Scientist: The target is a predicted transcriptional regulator of pyridoxine metabolism from Bacillales, possibly one domain of it: MEIIPKLDDRLNEPLYLQLYAYFKREIELAGLPEQTRLPSIRYLADQLALSKTTVQMAYQQLLAEGYLESRPRSGYFVAKWITRS

The starting design is a 69-residue minibinder: MDEELAREFLELAGDNSYLGILFQLFLEYAAGKGDDADDFRDFLRDFERHADRRQREAVEVFRRLLRAA

Folding the sequences together gives this model.
Amino acid sequence: MEIIPKLDDRLNEPLYLQLYAYFKREIELAGLPEQTRLPSIRYLADQLALSKTTVQMAYQQLLAEGYLESRPRSGYFVAKWITRS
Amino acid sequence: MDEELAREFLELAGDNSYLGILFQLFLEYAAGKGDDADDFRDFLRDFERHADRRQREAVEVFRRLLRAA
Repeated sequence: MEIIPKLDDRLNEPLYLQLYAYFKREIELAGLPEQTRLPSIRYLADQLALSKTTVQMAYQQLLAEGYLESRPRSGYFVAKWITRS
Repeated sequence: MDEELAREFLELAGDNSYLGILFQLFLEYAAGKGDDADDFRDFLRDFERHADRRQREAVEVFRRLLRAA
């Protein structure tokens, strides 16, 4: 699994929306297959040099839209296509 | 937590889902379960660059919530 978003804080779009759009596109295009485990918020924030809040905002929106599932103590996973809304 | 500031923030946020999520993350922070205030400040700096007037007002109230927490 490769997570290489091209984020640019000079674009006319906030970073959390850019990150959200990256994951949404990767999930819809099956670059991130269903049930794939995403990195922890802390790890991804560290790797991308983003605040944890930025990553949390993106993940929470993906959860709200049915792209991700949260599993306690296990993290975030790409949802099955049936649970997507 | 300053309840009056929280009410003011939620009124400014209205139906905005992102500001609603931000407030939930703040509640976790205020309860000692979340990130530090610098993570919120960094996010707000980026968010504010693309915010309208009402959203900028919400950001200012949120900054006051952070200081009071």

Where do they meet?

Colleague: The target offers a stretch from Asp9 to Leu17 and another from Ala49 to Gln61, each running from loop into helix. The binder's second helix lays Tyr18, Ile21 and Leu25 mainly against the latter stretch, while its third helix, from Asp39 to His50, spans both. All structures and binding effects here are computed, and however plausible, they remain unmeasured.

Scientist: What does D39M do to the binder?

Colleague: That candidate ranks far worse. Asp39 touches the target's Ser51 and Lys52, forms a salt bridge with that lysine and hydrogen-bonds to its backbone. Methionine's side chain can make neither bond, which may be why no reliable complex emerges.

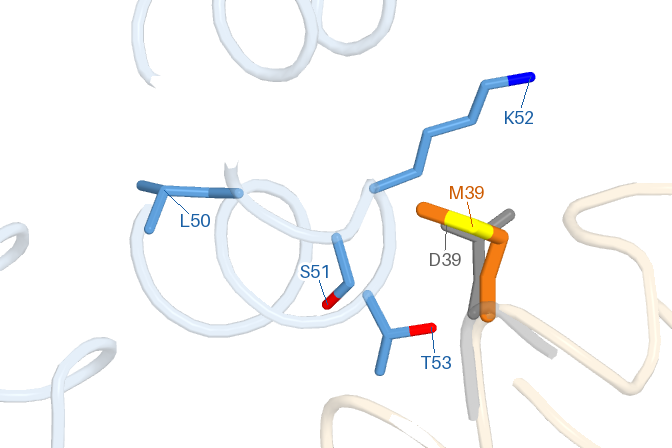
D39M beside the target's Leu50, Ser51, Lys52 and Thr53, with the old side chain gray, the new one orange and target residues blue. Here and below, any dashes link polar atoms that lie close in one sampled model; the text follows the consensus of the predictions, so the two can differ.

Scientist: How about F43L/F47Y/H50Q?

Colleague: It is a much poorer predicted binder, with no trustworthy placement. Originally Phe43 sits among the target's Tyr16, Thr53, Thr54 and Met57, Phe47 meets Tyr16, and His50 covers Asn12 through Pro14. With all three changed, no single substitution can be blamed.

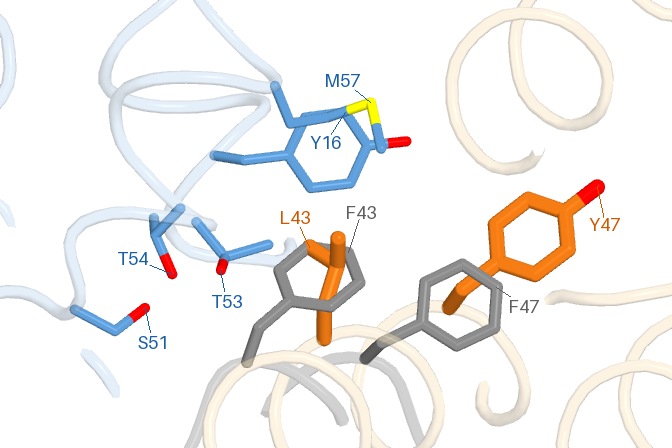
F43L and F47Y with the target's Tyr16, Thr53, Thr54 and Met57.

Scientist: And F40Q, also in the third helix?

Colleague: Predicted affinity decreases sharply, and the binding mode becomes uncertain. Phe40 rests against the target's Thr53. Flexible, polar glutamine is presumably a poor replacement for the ring, either there or within the binder's own fold.

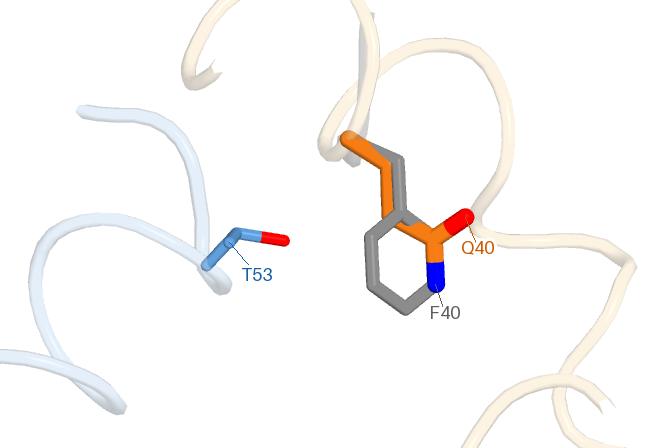
F40Q near the target's Thr53.

Scientist: What happens with D46L?

Colleague: It is far inferior by the score. Asp46 lies against the target's Pro14 and Leu15 and hydrogen-bonds to the Leu15 backbone. Those neighbors are hydrophobic, but leucine cannot satisfy a backbone polar group, and the model finds no convincing complex.

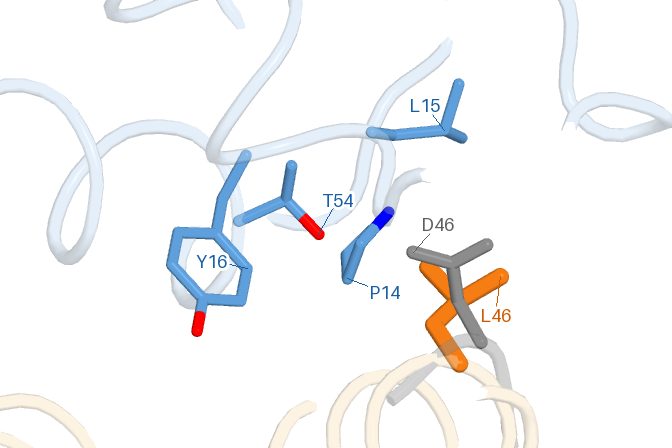
D46L with the target's Pro14, Leu15, Tyr16 and Thr54.

Scientist: What about Q55E, in the fourth helix?

Colleague: This candidate ranks better and becomes the incumbent. Neither residue at 55 keeps in touch with the target. Elsewhere, the binder's Asp35 now meets the target's Thr53, and the Asp39 backbone hydrogen-bonds to Ser51. Any effect of the added negative charge seems indirect.

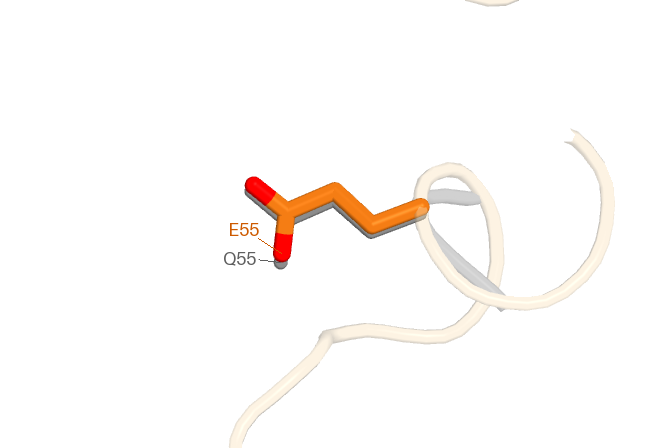
Q55E, with no target residue close enough to draw.

Scientist: With Glu55 in place, how does L22M fare?

Colleague: It is predicted to bind more weakly. Leu22, in the second helix, only grazes the target's Thr53 and Met57. Methionine engages Met57 more fully, but the binder's Asp35 loses a hydrogen bond to the Thr53 backbone. Perhaps the longer side chain shifts the fit.

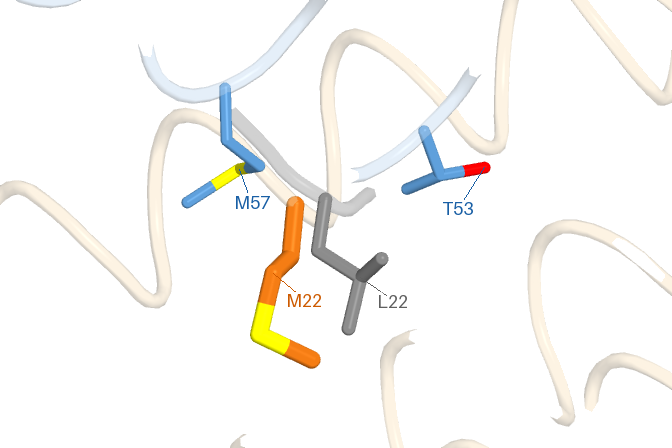
L22M next to the target's Thr53 and Met57.

Scientist: What comes of F43H?

Colleague: It ranks far below the incumbent, without a dependable docking. Histidine keeps a ring but is smaller and more polar, so it probably fills the space among the target's Tyr16, Thr53, Thr54 and Met57 less well than phenylalanine.

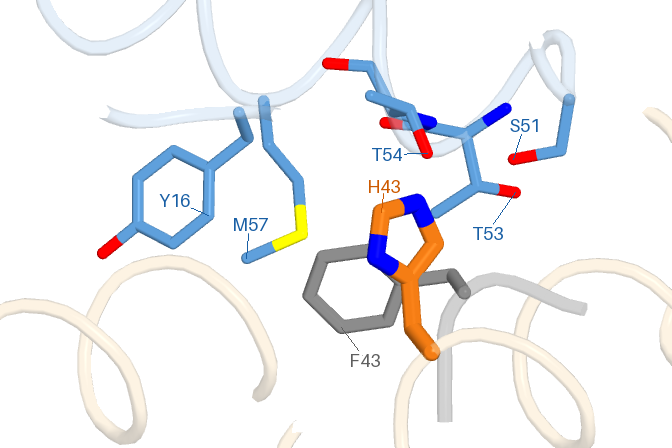
F43H among the target's Tyr16, Thr53, Thr54 and Met57.

Scientist: And D46V?

Colleague: Predicted affinity falls steeply, and the complex is again unresolved. Valine is nearer aspartate in size than leucine is, but equally unable to bond to the target's Leu15 backbone. Together, the two suggest that this position needs its polar group.

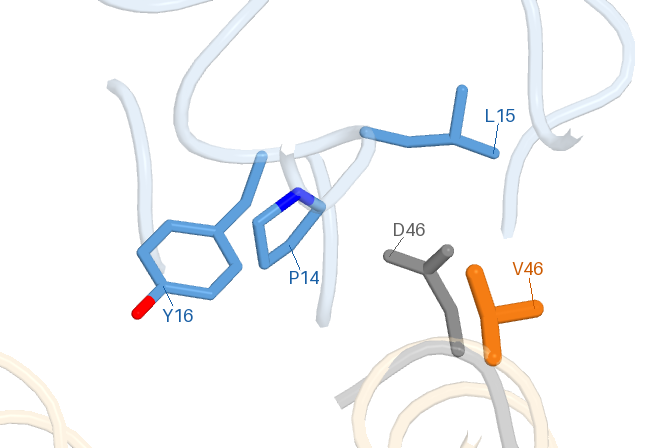
D46V beside the target's Pro14, Leu15 and Tyr16.

Scientist: What does Y18I do in the second helix?

Colleague: It is a better predicted binder and takes over as incumbent. Tyr18 reaches the target's Tyr16, Leu17, Met57 and Gln61, whereas isoleucine keeps only Tyr16 and Met57. A compact nonpolar side chain may settle more easily here, even though it touches less.

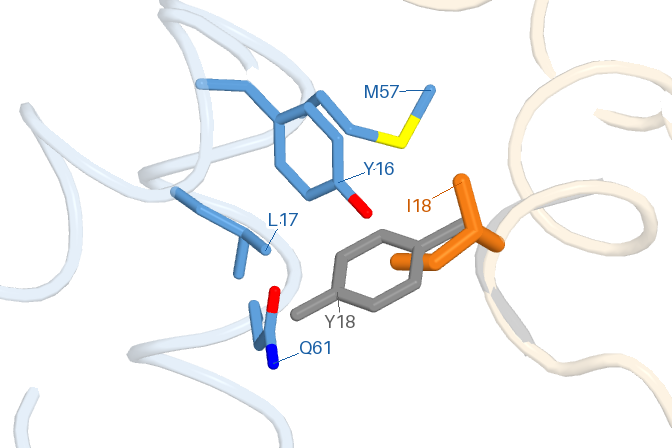
Y18I with the target's Tyr16, Leu17, Met57 and Gln61.

Scientist: How does F43I compare?

Colleague: By the score it is greatly inferior, and its placement is unreliable. Isoleucine is hydrophobic, but its branched shape probably cannot span the target's Tyr16, Thr53, Thr54 and Met57 as phenylalanine does. Considering histidine too, the site appears to need a broad face that is also nonpolar.

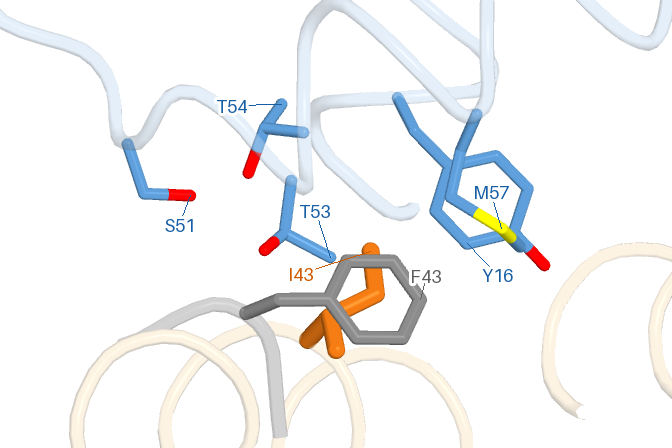
F43I amid the target's Tyr16, Thr53, Thr54 and Met57.

Scientist: What about F47Y by itself?

Colleague: It ranks about level, so Phe47 stays. Both rings lean on the target's Tyr16, and the hydroxyl adds no contact. This hints that the trouble with F43L/F47Y/H50Q involves the other substitutions.

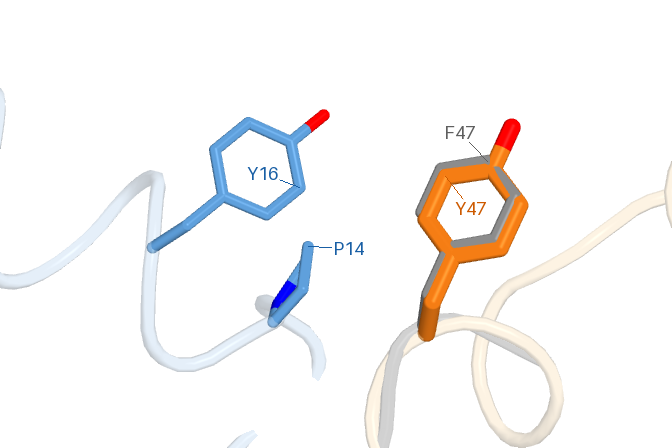
F47Y near the target's Pro14 and Tyr16.

Scientist: And the combination I18A/L25I/D42R?

Colleague: It is predicted to bind more tightly, and all three substitutions enter the incumbent. Ala18 only brushes the target's Tyr16 and Met57, while Ile25 keeps leucine's contact with Gln56 and adds Met57. Arg42 rests on Ser51, which aspartate hardly reached.

Nearby, the binder's Glu28 gains a hydrogen bond to the target's Gln56, and Asp39 bonds to both the side chain and backbone of Thr53. Asp39 gives up its Lys52 salt bridge and backbone bond to Ser51, and Asp35 loses a bond to Thr53. The credit cannot be divided among the substitutions.

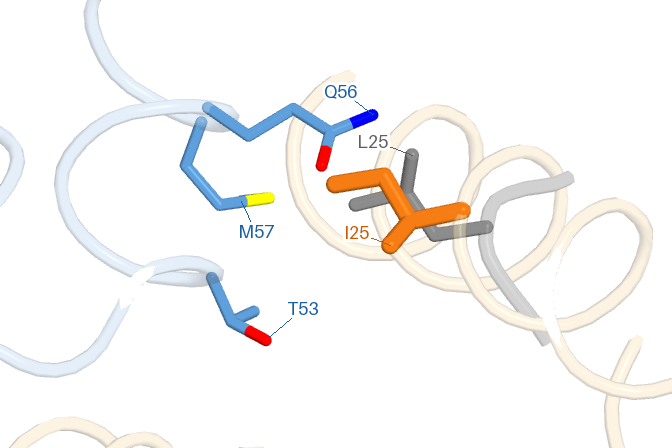
L25I with the target's Thr53, Gln56 and Met57.

Scientist: What does F47Y do on this background?

Colleague: Predicted affinity is essentially unchanged, and Phe47 remains. Tyrosine again preserves the contact with the target's Tyr16, so either ring seems to serve.

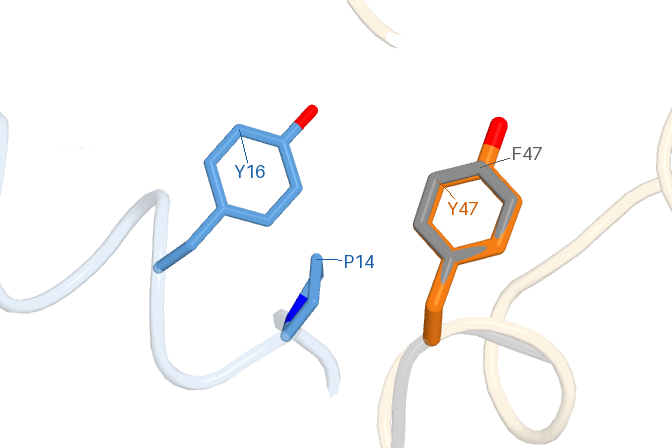
F47Y alongside the target's Pro14 and Tyr16.

Scientist: How about S17L, early in the second helix?

Colleague: It roughly ties with the incumbent and is not kept. Serine has no lasting contact with the target, while leucine reaches Gln61. A nonpolar touch on a polar residue at the edge apparently adds little.

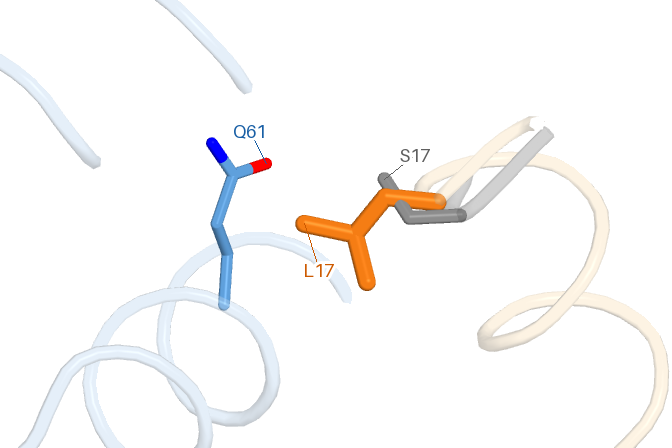
S17L beside the target's Gln61.

Scientist: What is the result of D35V/R56K/F62M?

Colleague: That candidate is a poorer predicted binder. Loop residue Asp35 has no consistent contact by now, whereas valine meets the target's Lys52. The binder's positions 56 and 62, in the fourth helix, stay off the interface. Its Ile25 and Arg42 also pick up the target's Thr53 and Leu50, respectively. These added contacts don't explain the decline, and no substitution is isolated.

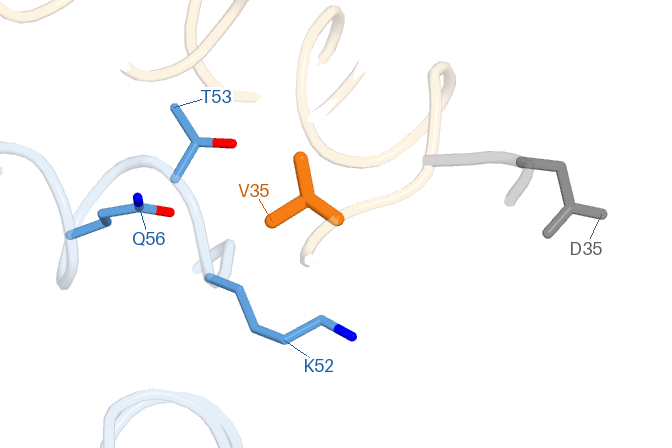
D35V with the target's Lys52, Thr53 and Gln56, the old binder laid onto the new pose.

Scientist: And R42K?

Colleague: The two rank about equally, so Arg42 stays. Lysine retains the contact with the target's Ser51, adds Leu50 and hydrogen-bonds to the Ala49 backbone. Either long, positive side chain seems acceptable along this loop.

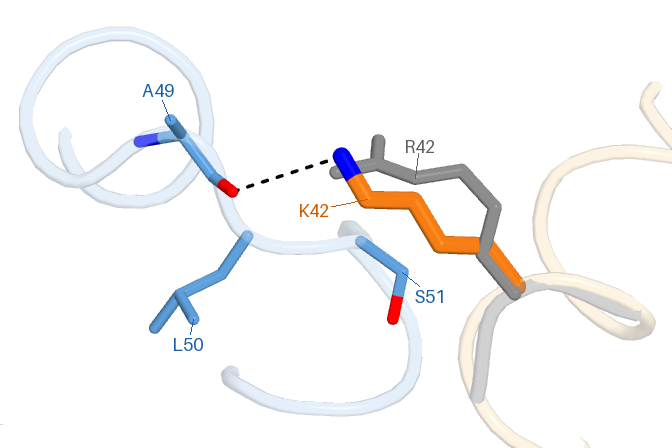
R42K by the target's Ala49, Leu50 and Ser51.

Scientist: What happens with A18K?

Colleague: Predicted affinity decreases. Alanine skims the target's Tyr16 and Met57, while lysine lies against Tyr16 alone. A long, charged side chain probably suits this largely nonpolar patch poorly.

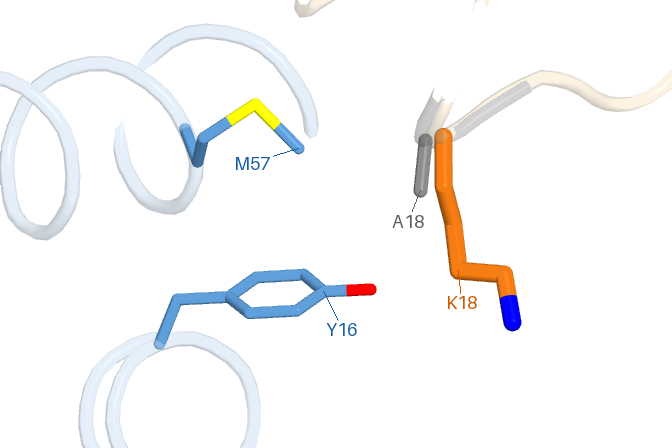
A18K near the target's Tyr16 and Met57.

Scientist: How does A18L/D39L/H50P fare?

Colleague: It ranks far worse, with no credible bound arrangement. Leu18 adds bulk near the target's Tyr16 and Met57, and Leu39 cannot make aspartate's side-chain bonds to Lys52 and Thr53. Proline removes His50's hydrogen bond to the Leu11 backbone and its ring over Asn12 through Pro14, and may distort the helix. The result echoes D39M, but the blame could be shared.

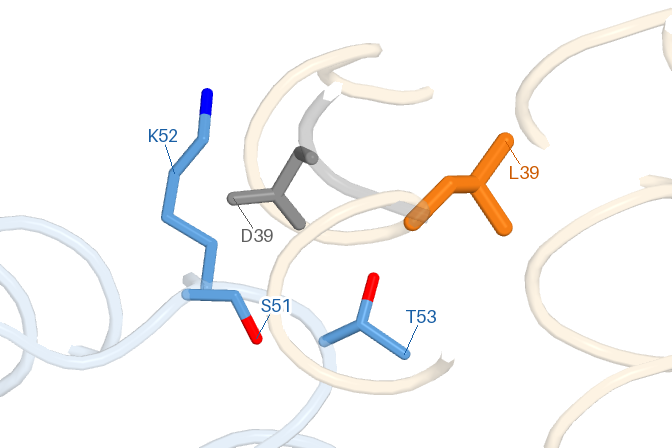
D39L with the target's Ser51, Lys52 and Thr53, the variant laid onto the earlier design's pose.

Scientist: And L22W?

Colleague: It is predicted to bind far more weakly, and no clear complex forms. Leucine lies just within reach of the target's Thr53 and Met57, where tryptophan probably crowds the interface or the binder's core. Since methionine also ranks worse, there seems little room for a longer side chain.

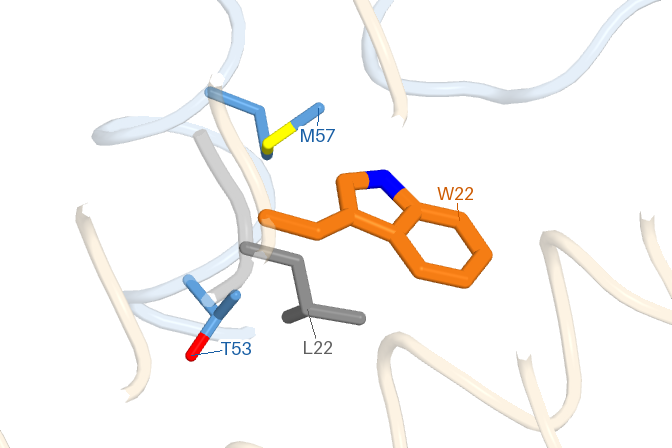
L22W beside the target's Thr53 and Met57.

Scientist: Which design comes out best overall?

Colleague: The incumbent carrying Y18A/L25I/D42R/Q55E, which ranks far better than the start and has a confidently predicted interface. Its sequence is: MDEELAREFLELAGDNSALGILFQIFLEYAAGKGDDADDFRRFLRDFERHADRREREAVEVFRRLLRAA

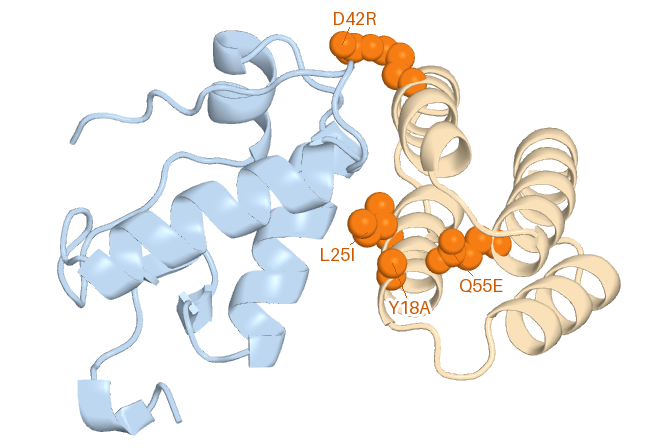
The whole final complex, target pale blue and binder pale orange, with side chains that differ from the start as orange spheres.

Scientist: So what does this target want from a binder?

Colleague: The predictions favor a third helix that pairs aromatic rings with polar anchors. Phe43 fits among the target's Tyr16, Thr53, Thr54 and Met57, Phe40 covers Thr53, and either phenylalanine or tyrosine at 47 meets Tyr16. Asp39 bonds to the target's Lys52 and Thr53, and Asp46 to its Leu15 backbone. The binder's Arg49 and His50 reach the backbone at Asp9 and Leu11, though neither is changed alone.

Around that core, the favored design has a compact nonpolar residue at 18, leucine at 22, and isoleucines at 21 and 25 against the target's Met57. Arginine or lysine serves at 42, and glutamate is favored at 55, away from the interface. The binder's Glu28 bonds to the target's Gln56, and its Asp36 forms a salt bridge with Lys52.

The predictions argue against hydrophobic replacements for Asp39 or Asp46, smaller or more polar replacements for Phe40 or Phe43, lysine at 18 and longer side chains at 22. Extra contacts alone are no assurance of tighter predicted binding.